Minibinder mutations against ribosomal protein L35Ae

The binder covered a stretch of β-strands and neighbouring loops on the 50S ribosomal protein L35Ae from Conexivisphaera calida, a surface with many arginines, exposed isoleucines and a proline-rich segment. It was a 67-residue minibinder that met the target through helices 1 and 3. All structures and binding outcomes here came from computation, and none was measured.

Target sequence: MGPSMRAIIVGYRRGPGKIYQDVALVRVLSWDRSTDLRGWNVVAVDAKGNRYEGIVIRRHGNGDVVRVRFKPNLPGQMIGHPVDMQPGPNMKAN

Starting binder: QEEEEEEEELENRMYALYYDIAEQFEAEHGDDPEFRALIERSFALVEQRNFAELYRVFEQIADLEDQ

Predicted starting complex, target first:
């Protein structure tokens, strides 16, 4: 299938006096930043087997972090957990 | 074949997820005229399954949120 990447949930997006609970910050491991990750599918599964699926919206800052909107929202317990990422539909795949 | 059916199921699941994300944006910003045009475009792009352009519109909405 196409390429995949591993990543780690590092937190939630924040604003003045506000935490955006539906927007996770995800640090992508071994990402050289030349690959456009917008629209990539992100999957997290907790210890109980609950599945959380998200979409990369954009980069966050100048590093290896992207913003991911999950449905349903990630619980705070998922911070620090690994996730898997793969290209979404209609992206060029190998 | 089974492989084609699996890809179709993935696309349908991703379609639902993209639709849900557009609905999140609408719930958060639907009353703001500046966002409304982008949100309406995102729904149209989901319906068209034009996902390459959809990702760009989602980023534009997020950029607007940052202002």
């Amino acid at each position: 299938m196409g390429p995949s990447m591993r990543a780690i949930i590092v937190g939630y997006r924040r604003g003045p006096g506000k935490i955006y609970q539906d927007v996770a910050l995800v640090r992508v491991l071994s990402w050289d930043r030349s690959t456009d990750l917008r629209g990539w599918n992100v999957v997290a599964v907790d210890a109980k087997g609950n599945r959380y699926e998200g979409i990369v919206i954009r980069r966050h800052g100048n590093g290896d972090v992207v913003r991911v909107r999950f449905k349903p929202n990630l619980p705070g317990q998922m911070i620090g957990h690994p996730v898997d990422m793969q290209p979404g539909p209609n992206m060029k795949a190998n | 074949q089974e492989e084609e059916e699996e890809e179709e199921e993935l696309e349908n699941r991703m379609y639902a997820l993209y639709y849900d994300i557009a609905e999140q944006f609408e719930a958060e910003h639907g009353d703001d005229p500046e966002f409304r045009a982008l949100i309406e475009r995102s729904f149209a792009l989901v319906e068209q399954r034009n996902f390459a352009e959809l990702y760009r519109v989602f980023e534009q909405i997020a950029d607007l949120e940052d202002q």

Each mutant was made from, and compared with, the parent sequence, meaning the best design up to that point. Mutations always refer to the binder.

Mutant 1. L10K and I21L changed helix 1, where Leu10 grazed target Gln86 and Ile21 packed against target Arg69. Predicted binding was impaired, and the parent sequence was kept. Lys10 only brushed target Gln86 and Pro87, while Leu21 and binder Met14 gained contact with target Ile55. These contacts did not explain the decline.

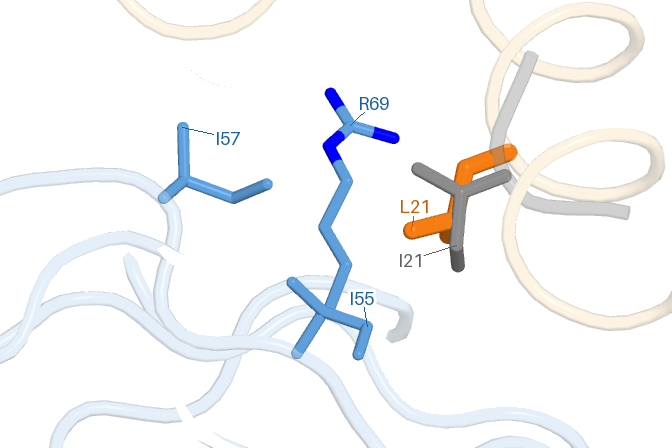
I21L beside target Ile55, Ile57 and Arg69, with the old side chain in gray, the new one in orange and target residues in blue. Here and below, any dashes link polar atoms that lie close in one sampled model; only those that persist from model to model count as bonds in the text.

Mutant 2. M14V in helix 1 came with F51Y in helix 3. Met14 had packed against target Asn41 and Pro89, and Phe51 against that same proline. Computed binding went down sharply, and both mutations were dropped. No reliable complex emerged. Valine's shorter reach or tyrosine's added hydroxyl may have disturbed the fit around the proline.

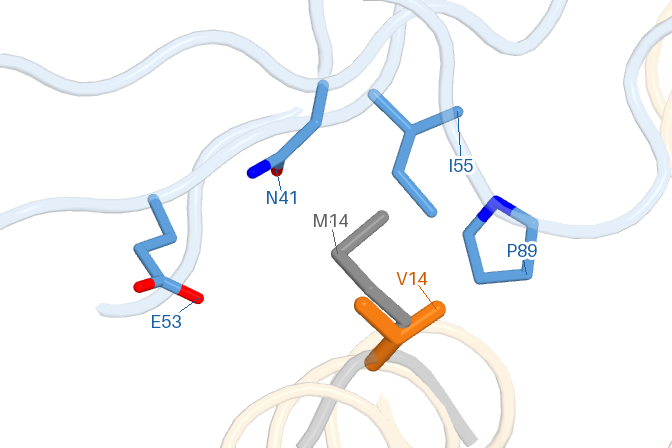
M14V with target Asn41, Glu53, Ile55 and Pro89.

Mutant 3. E2P altered a loop residue with no lasting target contact, and L10R replaced the leucine that grazed target Gln86. This variant was predicted to bind better and became the parent sequence. Pro2 made no steady contact, whereas Arg10 packed against target Gln86 and hydrogen-bonded to the backbone of Pro87. Arginine's long reach and hydrogen-bond donors offered a plausible explanation, though the mutations were not tested separately.

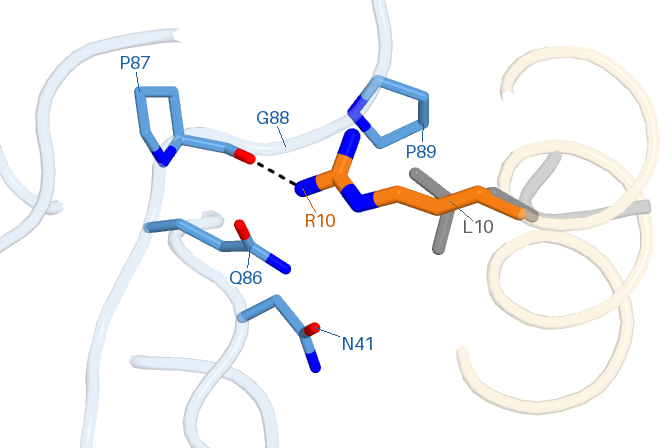
L10R with target Asn41, Gln86, Pro87, Gly88 and Pro89.

Mutant 4. Q48Y replaced a helix 2 glutamine that had only skimmed target Lys92. The predicted effect was that binding got neither stronger nor weaker, so the parent sequence stood. Tyr48 found no steady partner, and binder Tyr18 lost its packing against target Pro89. Position 48 seemed too peripheral to matter much.

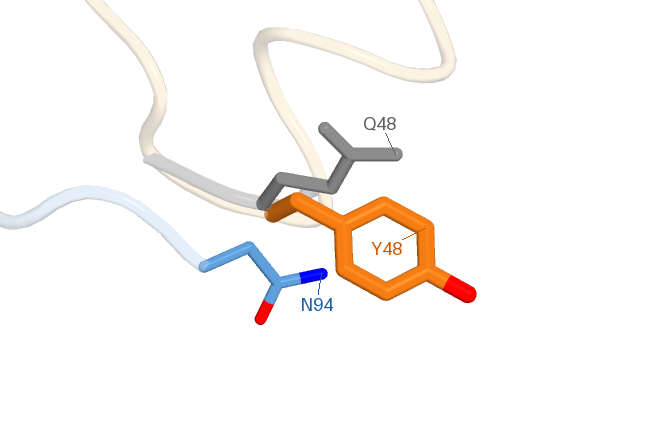
Q48Y with target Asn94.

Mutant 5. F51W and D66L both changed helix 3. Phe51 had rested on target Pro89 and Met91, and Asp66 had formed salt bridges with target Arg13, Arg58 and Arg67. Modelled binding was severely impaired, and neither mutation was retained. The binder could not be placed with confidence. Leucine removed a charge suited to the arginine cluster, and tryptophan may have crowded the proline's loop; either could have been responsible.

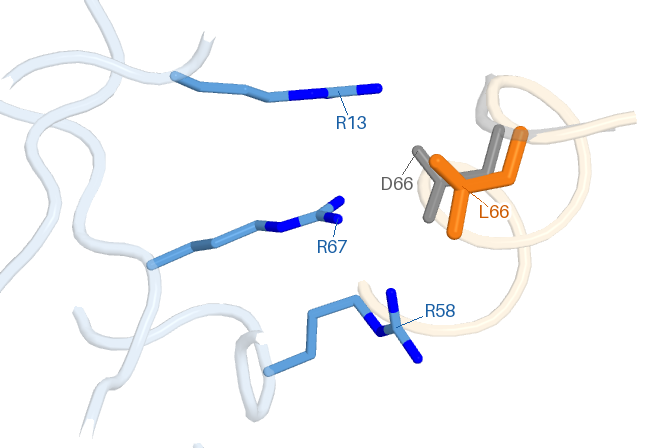
D66L with target Arg13, Arg58 and Arg67.

Mutant 6. D63F replaced the helix 3 aspartate that formed a salt bridge with target Arg58. Predicted binding fell steeply, and the mutation was discarded. Phe63 packed against the same arginine, and binder Ile21 gained contact with target Ile55. The extra packing apparently could not substitute for a complementary charge.

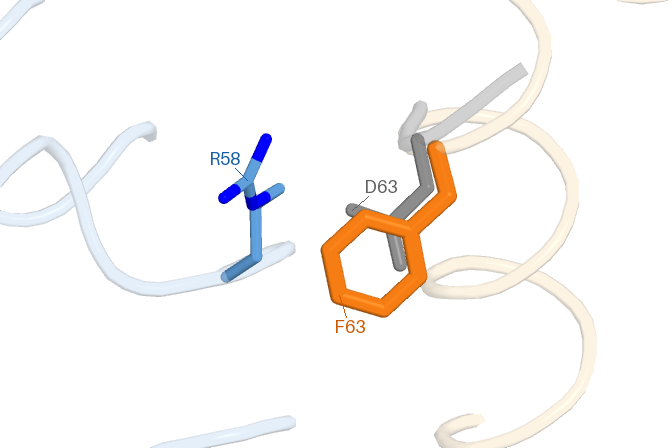
D63F with target Arg58.

Mutant 7. E59D shortened a helix 3 glutamate that packed against target Arg38 and Arg58 and formed a salt bridge with Arg38. The variant bound better in the model and became the parent sequence. Asp59 kept those contacts and added a salt bridge to target Arg58, against which binder Asp63 now also packed. Binder Arg10 lost its packing on target Gln86. The shorter side chain probably held its carboxylate where both arginines could share it.

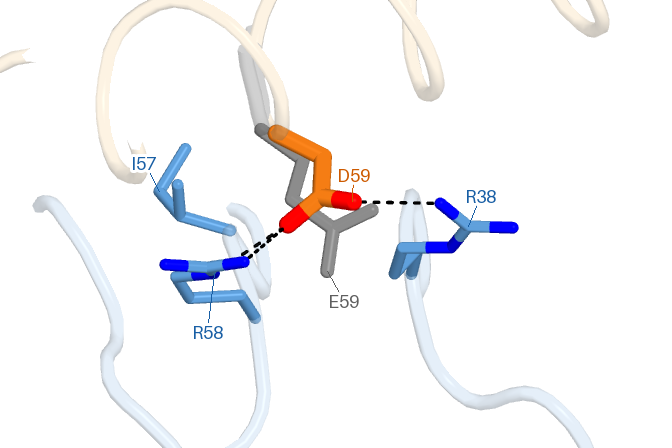
E59D with target Arg38, Ile57 and Arg58.

Mutant 8. R10N changed the helix 1 arginine bonded to the backbone of target Pro87, and Y55H changed a helix 3 tyrosine lying against target Arg38, Gly39 and Met91. Binding was expected to get much weaker, and the parent sequence was kept. Asn10 had no steady contact, and His55 touched only target Gly39. Asparagine was probably too short to make the backbone bond, but the effects of the two mutations could not be separated.

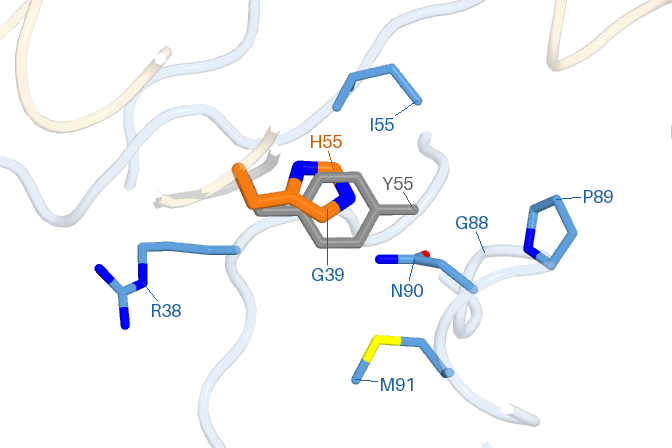
Y55H with target Arg38, Gly39, Ile55, Pro89 and Met91.

Mutant 9. E11M replaced a helix 1 glutamate that packed against target Pro89 and hydrogen-bonded to Asn90. Predicted binding was preserved, and the parent sequence stayed unchanged. Met11 kept the proline contact without the hydrogen bond, and binder Arg10 also settled against that proline. The bond seemed dispensable, or was offset by packing.

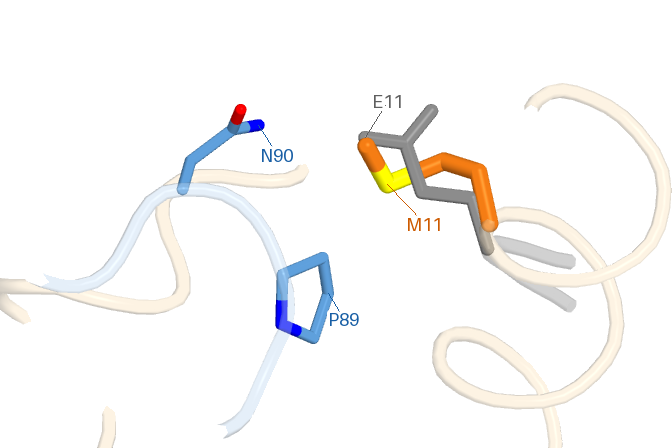
E11M with target Pro89 and Asn90.

Mutant 10. Q24R changed a helix 1 glutamine that packed against target Asp22 and hydrogen-bonded to Arg69 and the backbone of Phe70. Computed binding went far down, and the mutation was dropped. Arg24 kept the backbone bond and formed a salt bridge with target Asp22, but placed a positive charge beside target Arg69. That residue lost both the hydrogen bond and its salt bridge to binder Glu65. Disruption around it probably outweighed the new ion pair.

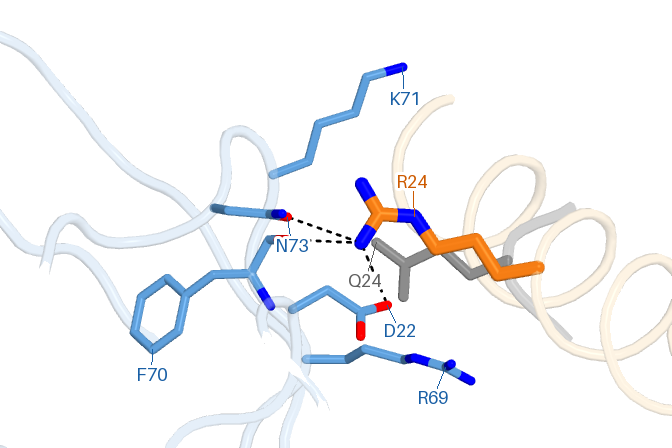
Q24R with target Asp22, Arg69, Phe70 and Lys71.

Mutant 11. F51A removed the helix 3 ring that lay against target Pro89. The variant was predicted to bind better and became the parent sequence. Ala51 only grazed target Pro89 and Asn90, while binder Tyr15 now packed against the proline. Binder Arg56 also came near the like-charged target Arg38. Removing bulk may have let the proline's loop settle against helix 1, consistent with the poor showing of the pairs containing Tyr51 or Trp51.

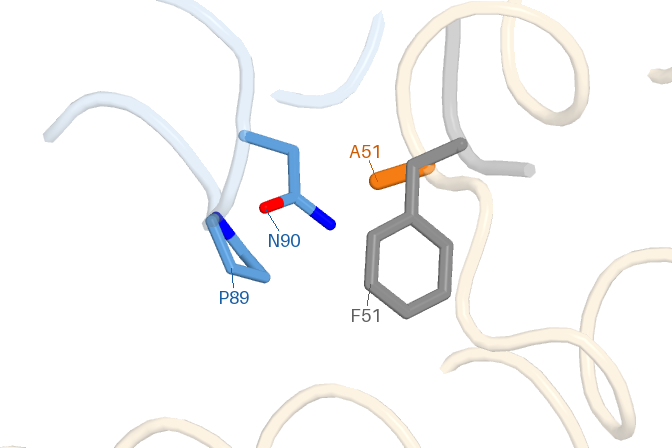
F51A with target Pro89 and Asn90.

Mutant 12. A52N and Y55A changed helix 3. Ala52 had no steady contact, while Tyr55 packed against target Arg38, Gly39 and Met91 and hydrogen-bonded to Asn94. Binding was predicted to get stronger, and both mutations entered the parent sequence. Asn52 hydrogen-bonded to the backbone of target Asn90, Ala55 kept contact with target Arg38, and binder Tyr18 reached target Gly39. The new bond, the freed space or both may have helped.

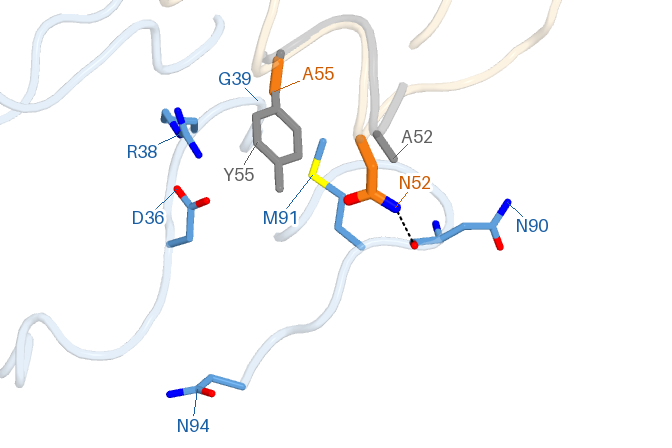
A52N and Y55A with target Arg38, Gly39, Asn90, Met91 and Asn94.

Mutant 13. D20G and E28W changed helix 1. Asp20 had packed against target Lys71, and Glu28 had formed a salt bridge with target Arg69 while sitting near the like-charged Asp22. Modelled binding was greatly impaired, and the pair was rejected. Gly20 hardly reached the lysine, and Trp28 hydrogen-bonded to target Asp22 but lost the salt bridge. Removing acids near basic residues, or loosening the helix with glycine, could have caused the drop.

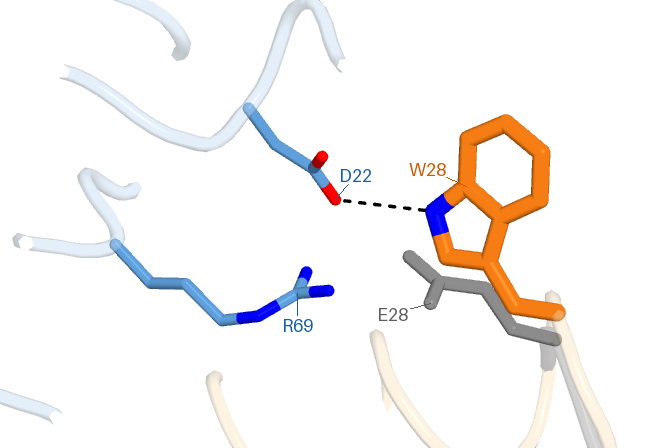
E28W with target Asp22 and Arg69.

Mutant 14. F58H replaced the helix 3 phenylalanine that packed against target Ile57. Predicted binding dropped sharply, and the parent sequence stood. No trustworthy pose was found. A smaller, polar ring was probably a poor partner for the hydrophobic isoleucine.

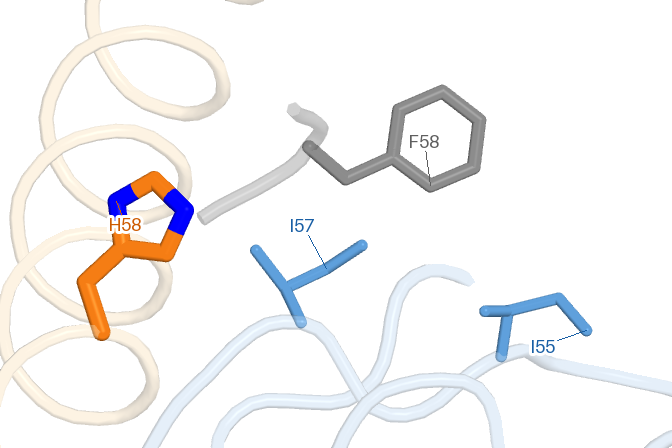
F58H laid onto the parent sequence's pose, with target Ile55 and Ile57.

Mutant 15. E65R reversed the charge of a helix 3 glutamate that formed salt bridges with target Arg13 and Arg69. The variant was expected to bind far worse and was discarded. Its position on the target was uncertain, but repulsion from those arginines was the likely cause.

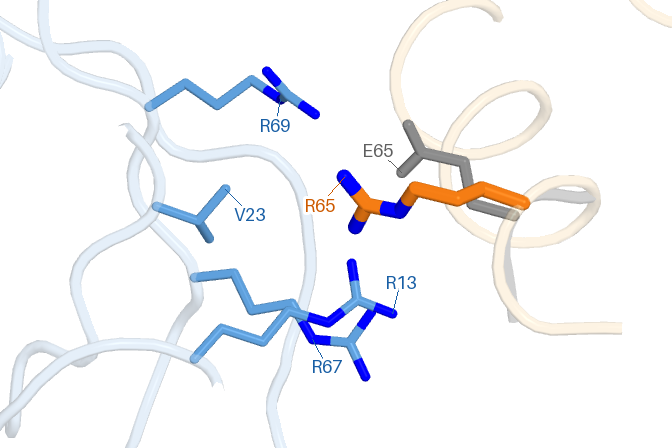
E65R laid onto the parent sequence's pose, with target Arg13, Val23, Arg67 and Arg69.

Mutant 16. R13M and E28R changed helix 1. Binder Arg13 had sat near the like-charged target Arg51, and Glu28 had paired with target Arg69 close to Asp22. The computed effect was that binding got much weaker, so neither was kept. Met13 merely brushed target Glu53, Arg28 brought a positive charge near target Arg69, and binder Gln24 lost its bond to the backbone of target Phe70. Trading attraction for repulsion at position 28 was a plausible cause, though R13M may have contributed.

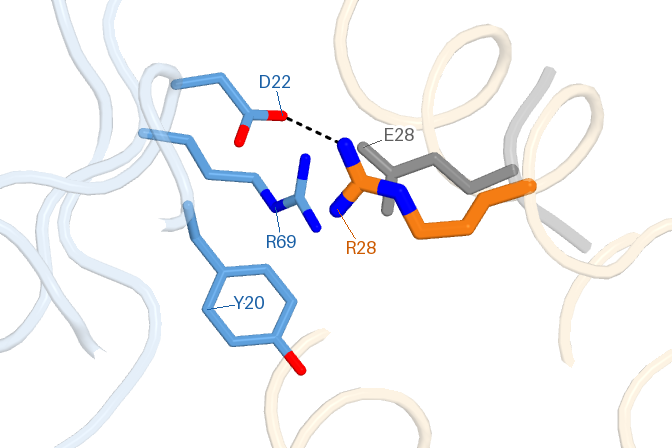
E28R with target Tyr20, Asp22 and Arg69.

Mutant 17. E65D shortened the helix 3 glutamate that paired with target Arg13 and Arg69. Computed binding was preserved, and the parent sequence was retained. Asp65 kept only the salt bridge to target Arg13. Together with E65R, this suggested that charge mattered more here than reach.

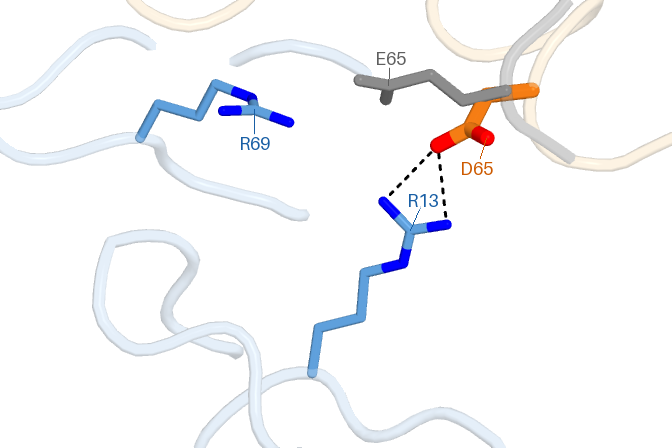
E65D with target Arg13 and Arg69.

Mutant 18. F58M replaced the helix 3 ring resting on target Ile57 with a flexible hydrophobic chain. Predicted binding went down, and the mutation was dropped. Met58 still touched the isoleucine; binder Met14 gained contact with target Gly88, and binder Tyr18 lost contact with target Gly39. Methionine cost less than histidine had, suggesting that both hydrophobicity and phenylalanine's broad, rigid shape mattered.

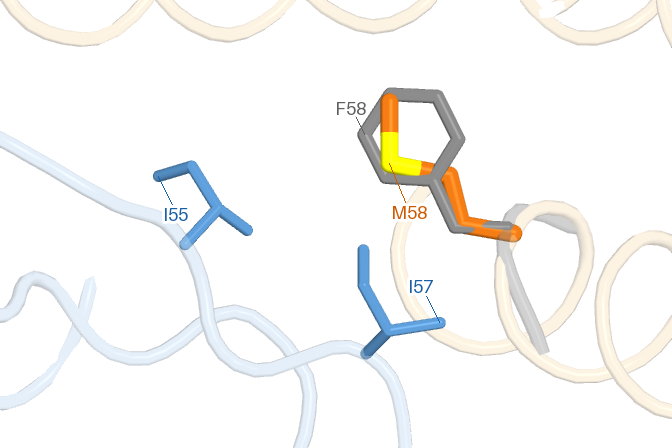
F58M with target Ile55 and Ile57.

The best design overall was mutant 12, carrying E2P, L10R, F51A, A52N, Y55A and E59D. It was predicted to bind far better than the starting binder, with a confidently modelled interface.

Final binder: QPEEEEEEERENRMYALYYDIAEQFEAEHGDDPEFRALIERSFALVEQRNANELARVFDQIADLEDQ

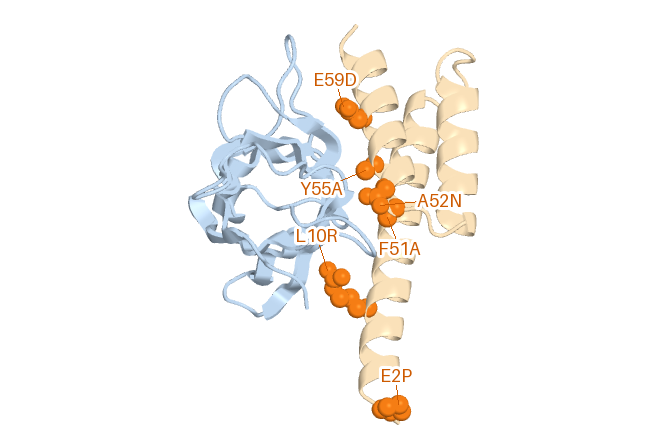
The whole final complex, with the target in pale blue, the binder in pale orange and side chains that differ from the start as orange spheres.

The predictions favored acidic binder residues facing the target's arginines: Asp59 at Arg38 and Arg58, Asp63 at Arg58, and either Glu65 or Asp65 at Arg13. Binder Asp66 and Glu28 also made salt bridges, although they were only changed alongside other residues. Neutral, hydrogen-bonding Gln24 suited target Arg69 and the backbone of Phe70.

At target Ile57, the predictions favored binder Phe58 over methionine or histidine. Binder Leu17, Tyr18, Ile21 and Phe25 completed the packing around target Ile55 and Ile57, though none was tested alone. Around target Pro89, the predictions favored a small residue at binder position 51, leaving Met14, Tyr15 and Tyr18 to cover the proline. Binder Arg10 and Asn52 hydrogen-bonded to that loop's backbone, but their benefit, like that of Ala55, was seen only in paired mutations.

The changes to avoid, on these predictions, were positive charges near target Arg69, hydrophobic replacements for the acids facing target Arg58, a polar ring at binder position 58, and probably bulky rings at binder position 51.